Mutations in a minibinder against a putative Se/S carrier domain

A tyrosine on a strand, directly after a loop cysteine and serine, was the landmark of this site on the target, the putative Se/S carrier protein-like domain-containing protein from Eubacteriales.

Target sequence: MERKYMKDNYYIAVFQSRNHSVQLYQYLSRQKYTQYELISTPCRIKAGCSYSIKFTDIKDYDLLKNIADKSNKNIYALYEVTRQNGKRVLNKLDI

Starting minibinder, 92 residues: PSPEERIESLKDFLRYAAAEALRAINRMSDDDPDLDEQAAFTLSNMPADFRENLAEARRQGVSERLLRSLARLHFRLMRPLRRRYERKKRQQ

Predicted structure:
Amino acid sequence: MERKYMKDNYYIAVFQSRNHSVQLYQYLSRQKYTQYELISTPCRIKAGCSYSIKFTDIKDYDLLKNIADKSNKNIYALYEVTRQNGKRVLNKLDI
Amino acid sequence: PSPEERIESLKDFLRYAAAEALRAINRMSDDDPDLDEQAAFTLSNMPADFRENLAEARRQGVSERLLRSLARLHFRLMRPLRRRYERKKRQQ
Repeated sequence: MERKYMKDNYYIAVFQSRNHSVQLYQYLSRQKYTQYELISTPCRIKAGCSYSIKFTDIKDYDLLKNIADKSNKNIYALYEVTRQNGKRVLNKLDI
Repeated sequence: PSPEERIESLKDFLRYAAAEALRAINRMSDDDPDLDEQAAFTLSNMPADFRENLAEARRQGVSERLLRSLARLHFRLMRPLRRRYERKKRQQ
């Protein structure tokens, strides 16, 4: 019951380079890892034109990180997105 | 990669970005103003990103013919996205 009402949470992996996030996403999609989605990086995180990778289960971070490291596409930051009083709150996680 | 291959890669990216923008627009809701903000930002991000990619391709010597084909795709994708966004905003 309680977990049903807490399921708006998701995570955003932010990359230093827009090309890195796009190239990594294209690889993940070709390998049929459907848990990852390419999104525009929220302006609250980074000004300017950028793209990030969204996923909903923190357990999927390890796979993403391993593939990113093997490809030399560094993850710059990881954020958890939660909802508080009808608004989304971004919390930077230690990586 | 050849100039043609670079342009096809940028076109593929435009298509991915348009799909992301459509998802952001479809998620817009009266109940969550942050979803409206994300959709608006996504729509502003696409032309800014396109301009940067076009400028870089031009610096790399890509022909104006190939650059125009990229631009045609960008505007073809953007028109229905903007119309859908405006329709969703009016319904709120």

Every structure and every effect on binding described here was computed rather than measured. Each step mutated the binder and was compared with the baseline, the best design up to that point.

Step 1. Phenylalanine 13, in the binder's first helix, was changed to glutamine. The starting design had no reliable placement on the target, so its contacts were unknown. Predicted affinity stood below that of the baseline. The mutant could not be placed either, leaving no structural explanation.

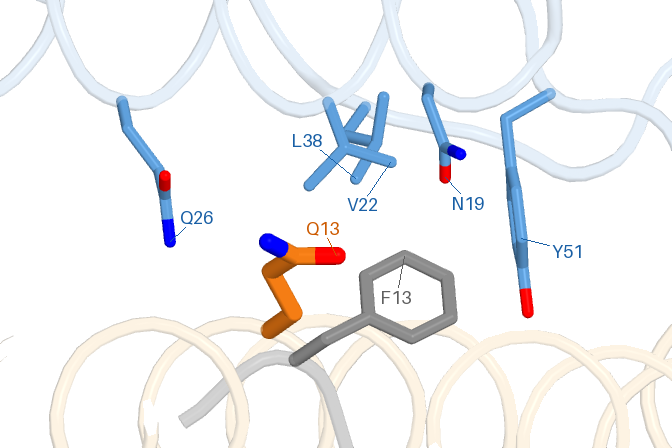
Phenylalanine 13 to glutamine, with the old side chain in gray, the new one in orange, and target Asn19, Val22, Gln26, Leu38 and Tyr51 in blue. Only one of the repeated predictions is pictured each time, with dashes for its possible hydrogen bonds; the discussion ignores those that don't recur across predictions.

Step 2. Glutamine 38 to leucine and methionine 46 to tyrosine were made together in the second helix, where neither original residue had assignable contacts. The model indicated impaired binding. The docking remained uncertain, and the loss could not be attributed to either mutation alone.

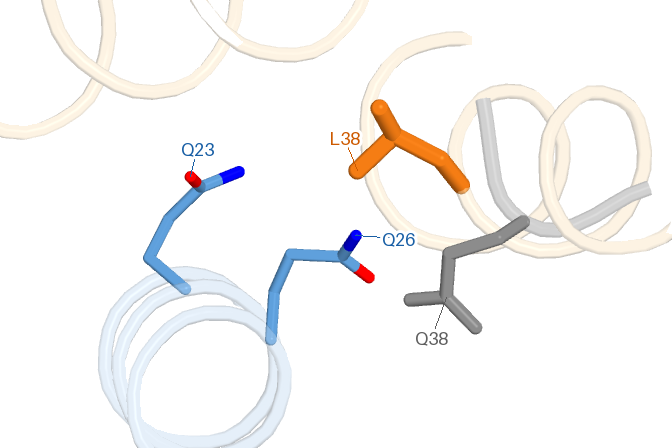
Glutamine 38 to leucine near target Gln23 and Gln26, with the old binder superimposed on the new pose.

Step 3. Phenylalanine 13, still without defined partners, was changed to leucine. With this mutation, predicted binding went down. Leucine kept the position hydrophobic while removing the ring, but without a trustworthy complex the reason for the loss stayed open.

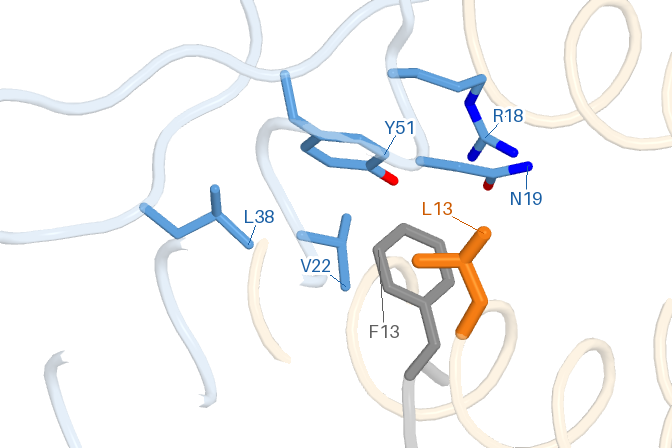
Phenylalanine 13 to leucine, with target Arg18, Asn19, Val22, Leu38 and Tyr51.

Step 4. Aspartate 49, in the second helix and also without known contacts, was changed to phenylalanine. The mutant was predicted to outperform the baseline by a wide margin and replaced it. The binder now had a defined pose, with its Phe49 lying against target Arg18, Val22 and Tyr51. A valine, an aromatic ring and the aliphatic stem of an arginine offer a largely nonpolar surface, which probably suited a phenyl ring far better than a carboxylate that is costly to bury.

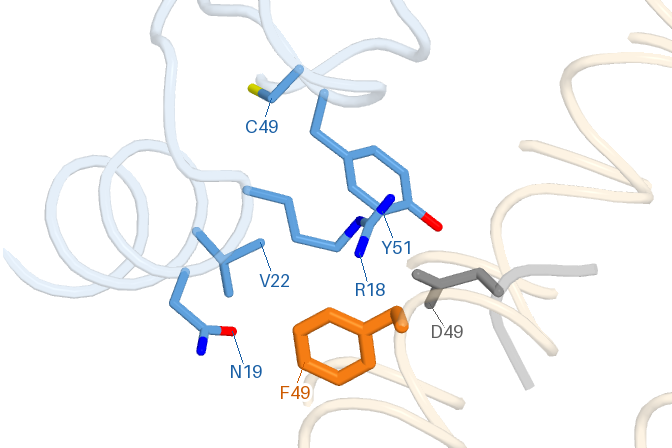
Aspartate 49 to phenylalanine, with target Arg18, Asn19, Val22, Cys49 and Tyr51.

Step 5. Aspartate 34, which formed a salt bridge from the second helix to target Arg44, was changed to asparagine. Computed affinity fell far below that of the baseline. The asparagine only grazed the arginine. Because the two side chains are nearly the same shape, the missing negative charge was the likely cause.

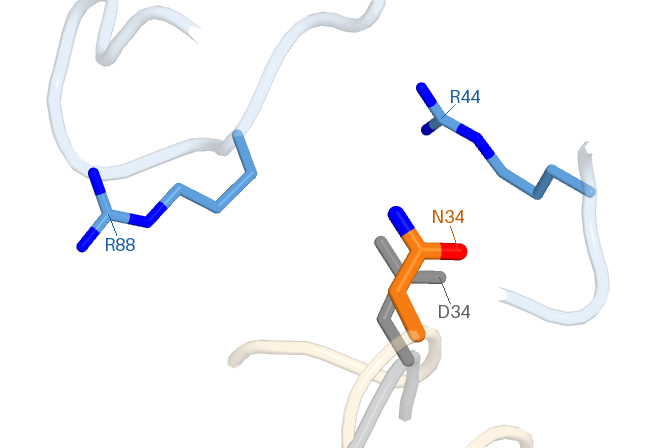
Aspartate 34 to asparagine beside target Arg44 and Arg88.

Step 6. Phenylalanine 41, a second-helix residue resting on target loop residues Thr41, Cys43 and Ser50, was changed to glutamine. The model returned weaker binding. Glutamine kept only the cysteine contact, and the first helix lost hydrogen bonds to target Gln26 and Leu38. New salt bridges from binder Asp32 and Asp34 to target Arg83 and Arg88 apparently did not make up for those bonds and the ring's broad packing.

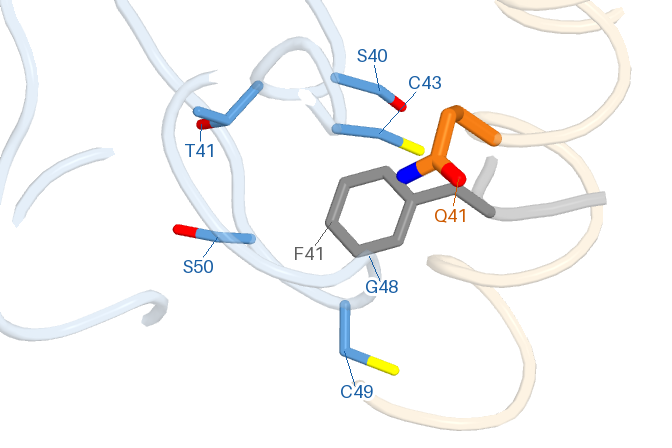
Phenylalanine 41 to glutamine among target residues including Thr41, Cys43 and Ser50.

Step 7. Asparagine 53, hydrogen bonded from the second helix to target Asn19, was changed to serine. Once this mutation was made, expected binding went down. Serine hardly reached the target asparagine, so it was probably too short to preserve the bond between the two amides.

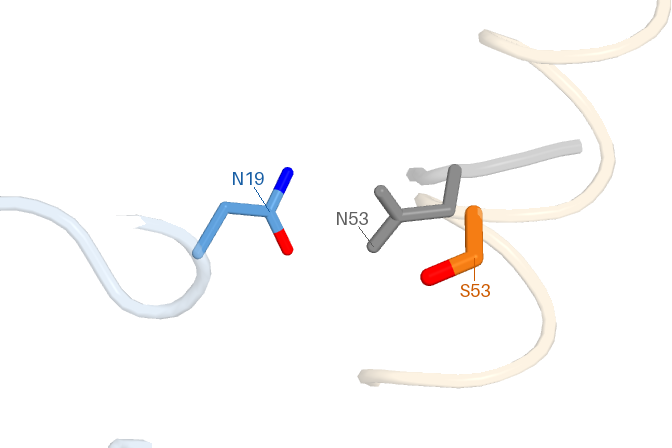
Asparagine 53 to serine opposite target Asn19.

Step 8. Threonine 42, in the second helix and packed against target Ser40, was changed to asparagine. The baseline remained much the better predicted binder. The asparagine hydrogen bonded to that serine, but binder Gln38 lost its bonds to the target backbone, and binder Glu20 ended up near the like charge of target Glu37. The longer side chain seems to have disturbed a close fit against the strand.

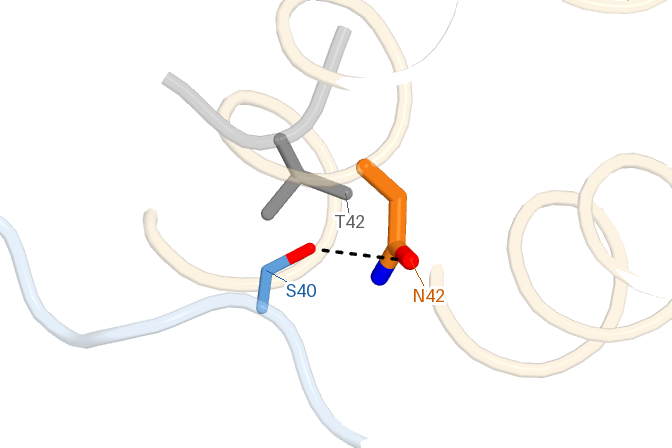
Threonine 42 to asparagine beside target Ser40.

Step 9. Glutamine 38 was changed to tyrosine. In this baseline the glutamine hydrogen bonded to the backbone of target Thr41 and Cys43 and leaned on target Pro42. Predicted affinity stood far below the baseline's, and the binder could no longer be placed with confidence. A bulky, rigid ring may not have fitted beside this loop, though there was no reliable structure to confirm it.

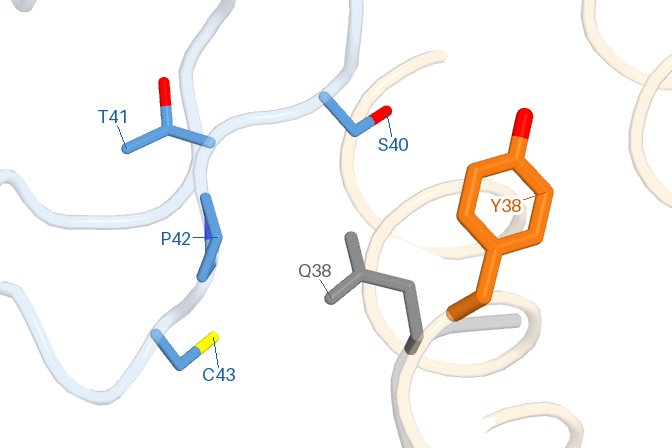
Glutamine 38 to tyrosine, with target Ser40, Thr41, Pro42 and Cys43.

Step 10. Leucine 35, a second-helix residue that just brushed target Arg88, was changed to tryptophan. Modelled binding was impaired. The tryptophan found no lasting partner and the pose shifted: binder Ser9 lost its bonds to target Gln26, while binder Phe13 exchanged target Leu38 for Asn19 and Gln23. The large indole probably acted indirectly, by altering how the helices sat.

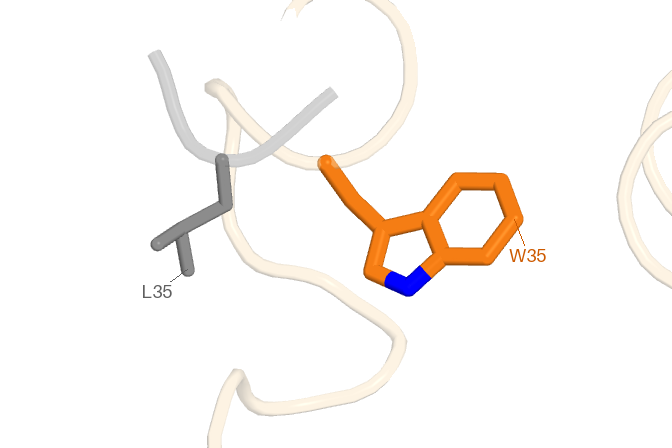
Leucine 35 to tryptophan, with the old binder superimposed on the new pose and no target residue near enough to draw.

Step 11. Glutamine 38, still bonded to the backbone of target Thr41 and Cys43, was changed to glutamate. Making this mutation sent predicted binding sharply down. Glutamate lost those bonds and only skimmed target Arg88, and binder Phe41 and Thr42 lost some packing, although salt bridges formed elsewhere. A carboxylate cannot donate hydrogen bonds and repels backbone carbonyls, so the charge itself was plausibly unwelcome at this loop.

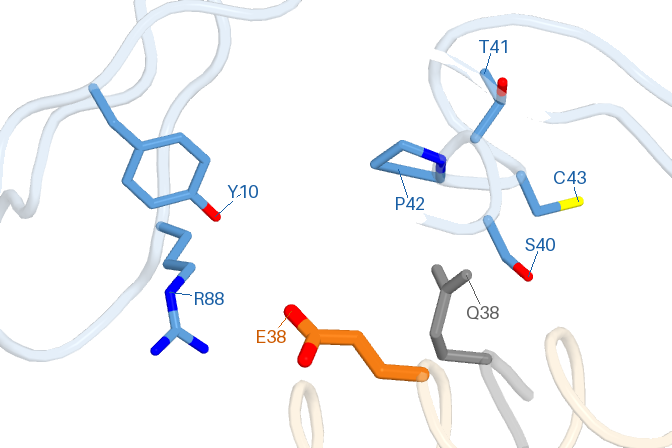
Glutamine 38 to glutamate, with target Tyr10, Ser40 through Cys43, and Arg88.

Step 12. Tyrosine 16, in the first helix, was changed to threonine. The tyrosine lay against target Tyr25 and Leu38 and hydrogen bonded to the latter's backbone. The mutant outperformed the baseline in predicted binding and was carried forward. Threonine packed against target Val22 and Tyr25 and bonded to target Gln26, which also traded its bonds with binder Ser9 for one with the backbone of binder Asp12. A compact residue offering both a methyl and a hydroxyl probably matched the mixed face of this target helix.

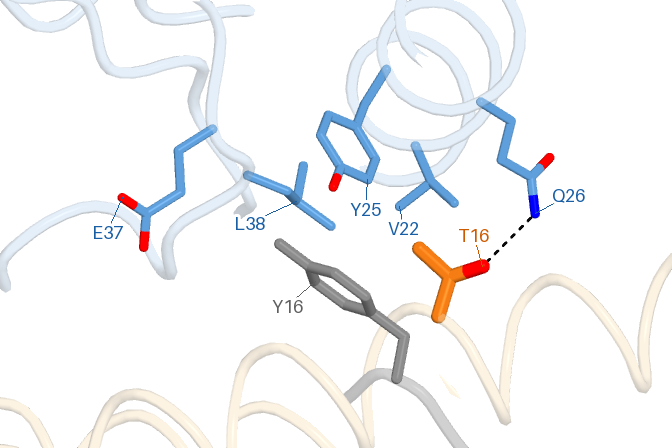
Tyrosine 16 to threonine, with target Val22, Tyr25, Gln26, Glu37 and Leu38.

Step 13. Threonine 16, with its contacts to target Val22, Tyr25 and Gln26, was changed to asparagine. Computed affinity dropped far below the new baseline's. Asparagine made only glancing contact with target Gln26 and Leu38, and the backbone bond from binder Asp12 disappeared. Being small and polar was apparently not enough, and threonine's branched shape and methyl packing probably mattered.

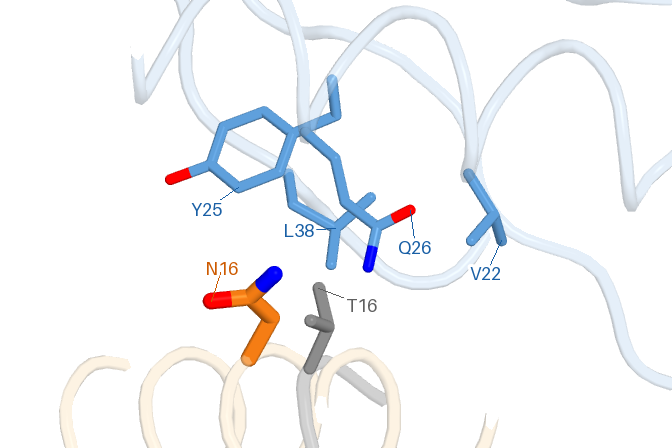
Threonine 16 to asparagine, with target Val22, Tyr25, Gln26 and Leu38.

Step 14. Arginine 27 to glycine was paired with asparagine 53 to histidine. The arginine, in the first helix, formed a salt bridge with target Glu37, and the asparagine bonded to target Asn19. The model reported severely impaired binding. Glycine made no stable contact, histidine scarcely met target Asn19, and binder Phe13 and Thr16 lost some packing on the target helix. Either missing interaction, or glycine's tendency to loosen a helix, could have contributed.

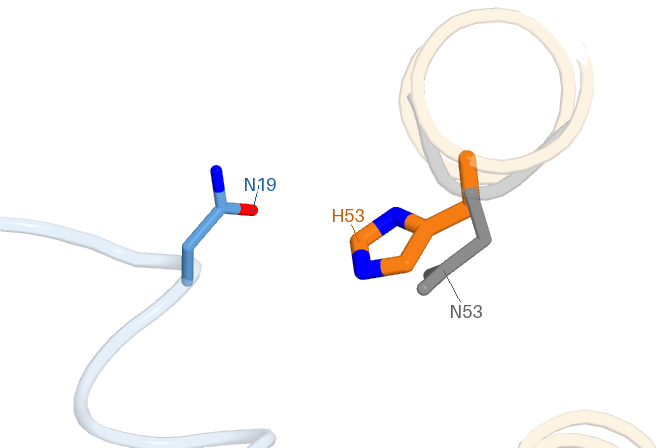
Asparagine 53 to histidine near target Asn19, with the old binder superimposed on the new pose.

Step 15. Phenylalanine 13 to glutamine was combined with threonine 42 to serine. The phenylalanine now touched target Asn19, Val22, Gln23 and Gln26, and the threonine hydrogen bonded to target Ser40. With both mutations, predicted binding went up, and both entered the baseline. Glutamine bonded to target Asn19 while still packing against Val22 and Gln23, and serine kept the bond to target Ser40. An amide may have suited that amide-rich surface, but neither mutation could be credited separately. Glutamine alone had fared worse in step 1, so its effect either depended on the background or was offset by the serine.

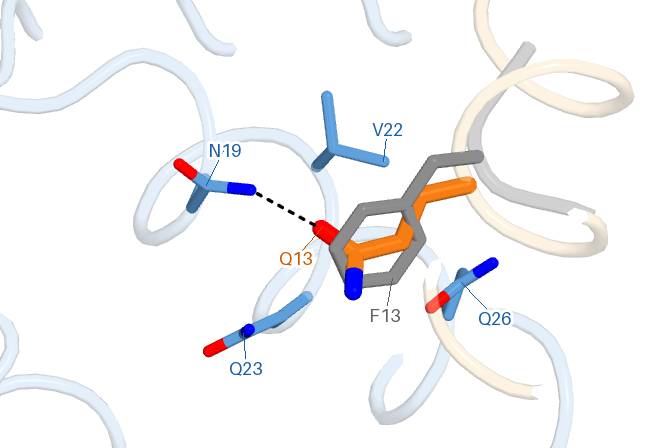
Phenylalanine 13 to glutamine, with target Asn19, Val22, Gln23 and Gln26.

Step 16. Glutamine 38, by now bonded to the backbone of target Ser40, was changed to alanine. The mutant roughly matched the baseline as a predicted binder and was not adopted. Alanine had no persistent contact, while binder Phe41 gained packing on target Thr41, and binder Ala48 on target Cys49. The glutamine was dispensable here, which suggested that tyrosine and glutamate had suffered more from added bulk or charge than from lost bonds.

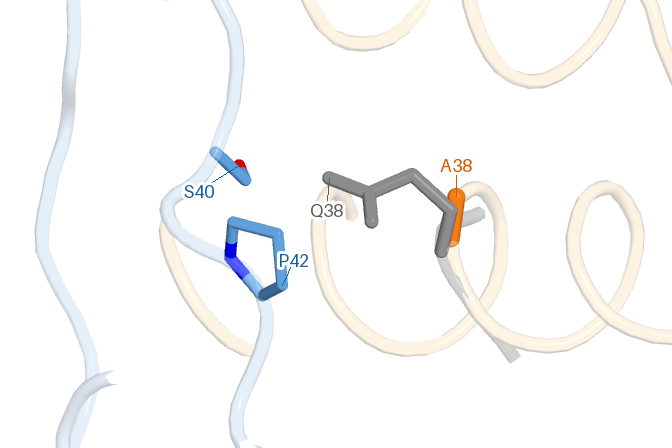
Glutamine 38 to alanine beside target Ser40 and Pro42.

Step 17. Glutamine 13, which bonded to target Asn19 and lay against target Val22 and Gln23, was changed to methionine. Predicted affinity stood about level with the baseline's, and glutamine stayed. Methionine preserved the packing without the hydrogen bond, implying that a flexible chain of similar length was sufficient in this background.

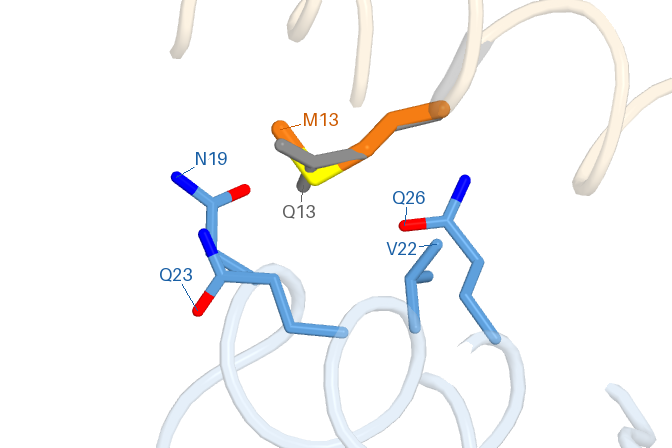
Glutamine 13 to methionine, with target Asn19, Val22, Gln23 and Gln26.

Step 18. Alanine 48, in the second helix and only just within reach of target Arg18, was changed to glutamate. Modelled binding was essentially unaltered, so alanine was kept. Glutamate formed a salt bridge with that arginine and packed against target Cys49. The cost of desolvating and ordering the charged side chains may have cancelled the gain.

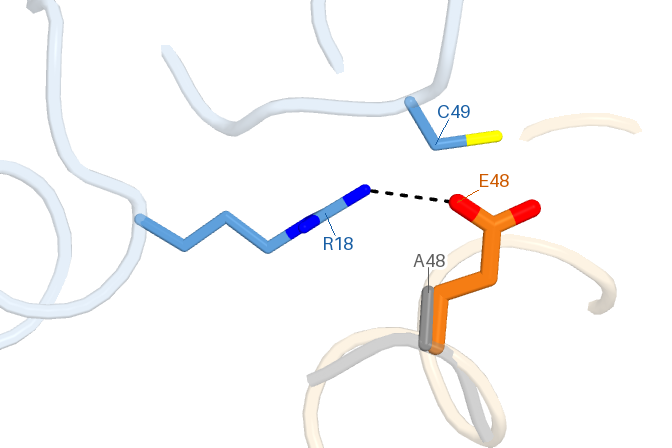
Alanine 48 to glutamate beside target Arg18 and Cys49.

Step 19. Aspartate 32 to glutamate was made with serine 42 to tyrosine. The aspartate, in a binder loop, formed salt bridges with target Arg83 and Arg88, and the serine bonded to target Ser40. With this pair, predicted binding went down steeply. Glutamate held only target Arg83. Tyrosine reached target Ile39 and the backbone of Leu38, while binder Glu20 left target Ile39 and Ser40 for Tyr25. The ring probably crowded Glu20 off the strand, though the lost salt bridge may also have counted.

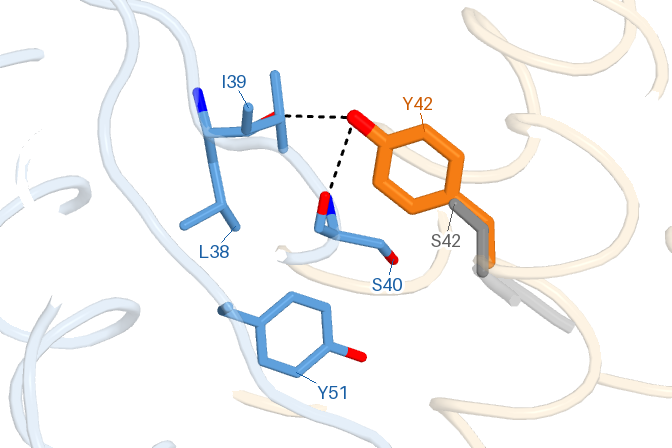
Serine 42 to tyrosine, with target Leu38, Ile39, Ser40 and Tyr51.

The best design was that of step 15, predicted to bind far better than the start and modelled with a confident interface. It carried phenylalanine 13 to glutamine, tyrosine 16 to threonine, threonine 42 to serine and aspartate 49 to phenylalanine.

Final sequence: PSPEERIESLKDQLRTAAAEALRAINRMSDDDPDLDEQAAFSLSNMPAFFRENLAEARRQGVSERLLRSLARLHFRLMRPLRRRYERKKRQQ

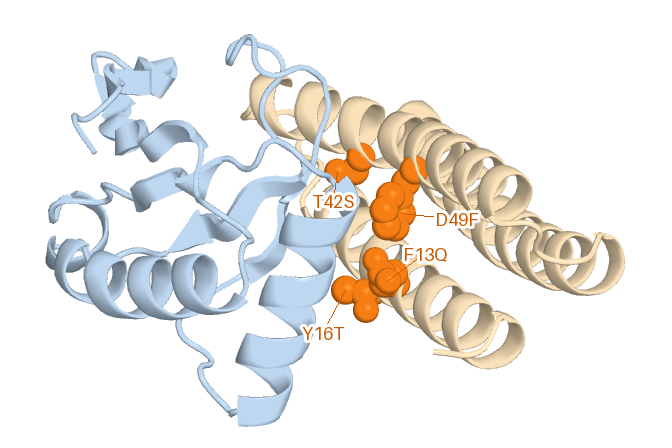
The whole final complex, with the target in pale blue, the binder in pale orange and the side chains that differ from the start as orange spheres.

Against this target, the predictions most clearly favored phenylalanine at binder position 49, on the patch formed by target Arg18, Val22 and Tyr51, and they preferred a second one at binder position 41, against target Cys43. Along the target helix they favored binder Thr16 for its combined packing and hydrogen bonding, and binder Asn53 for its reach to target Asn19. Glutamine and methionine served about equally at binder position 13 in the final background.

At the target strand, the predictions favored a small hydroxyl residue at binder position 42, leaving room for binder Glu20 and Asn45 to share target Ser40. Salt bridges completed the modelled interface: binder Asp32 with target Arg83 and Arg88, binder Asp34 with target Arg88, binder Arg23 and Arg27 with target Glu37, and binder Glu52 with target Arg18. Of these residues only Asp34 was mutated alone, and its charge was strongly preferred. The predictions argued against larger side chains at binder positions 35 and 42, a ring or negative charge at 38, and asparagine at 16, and they gave no reward for an extra salt bridge from 48.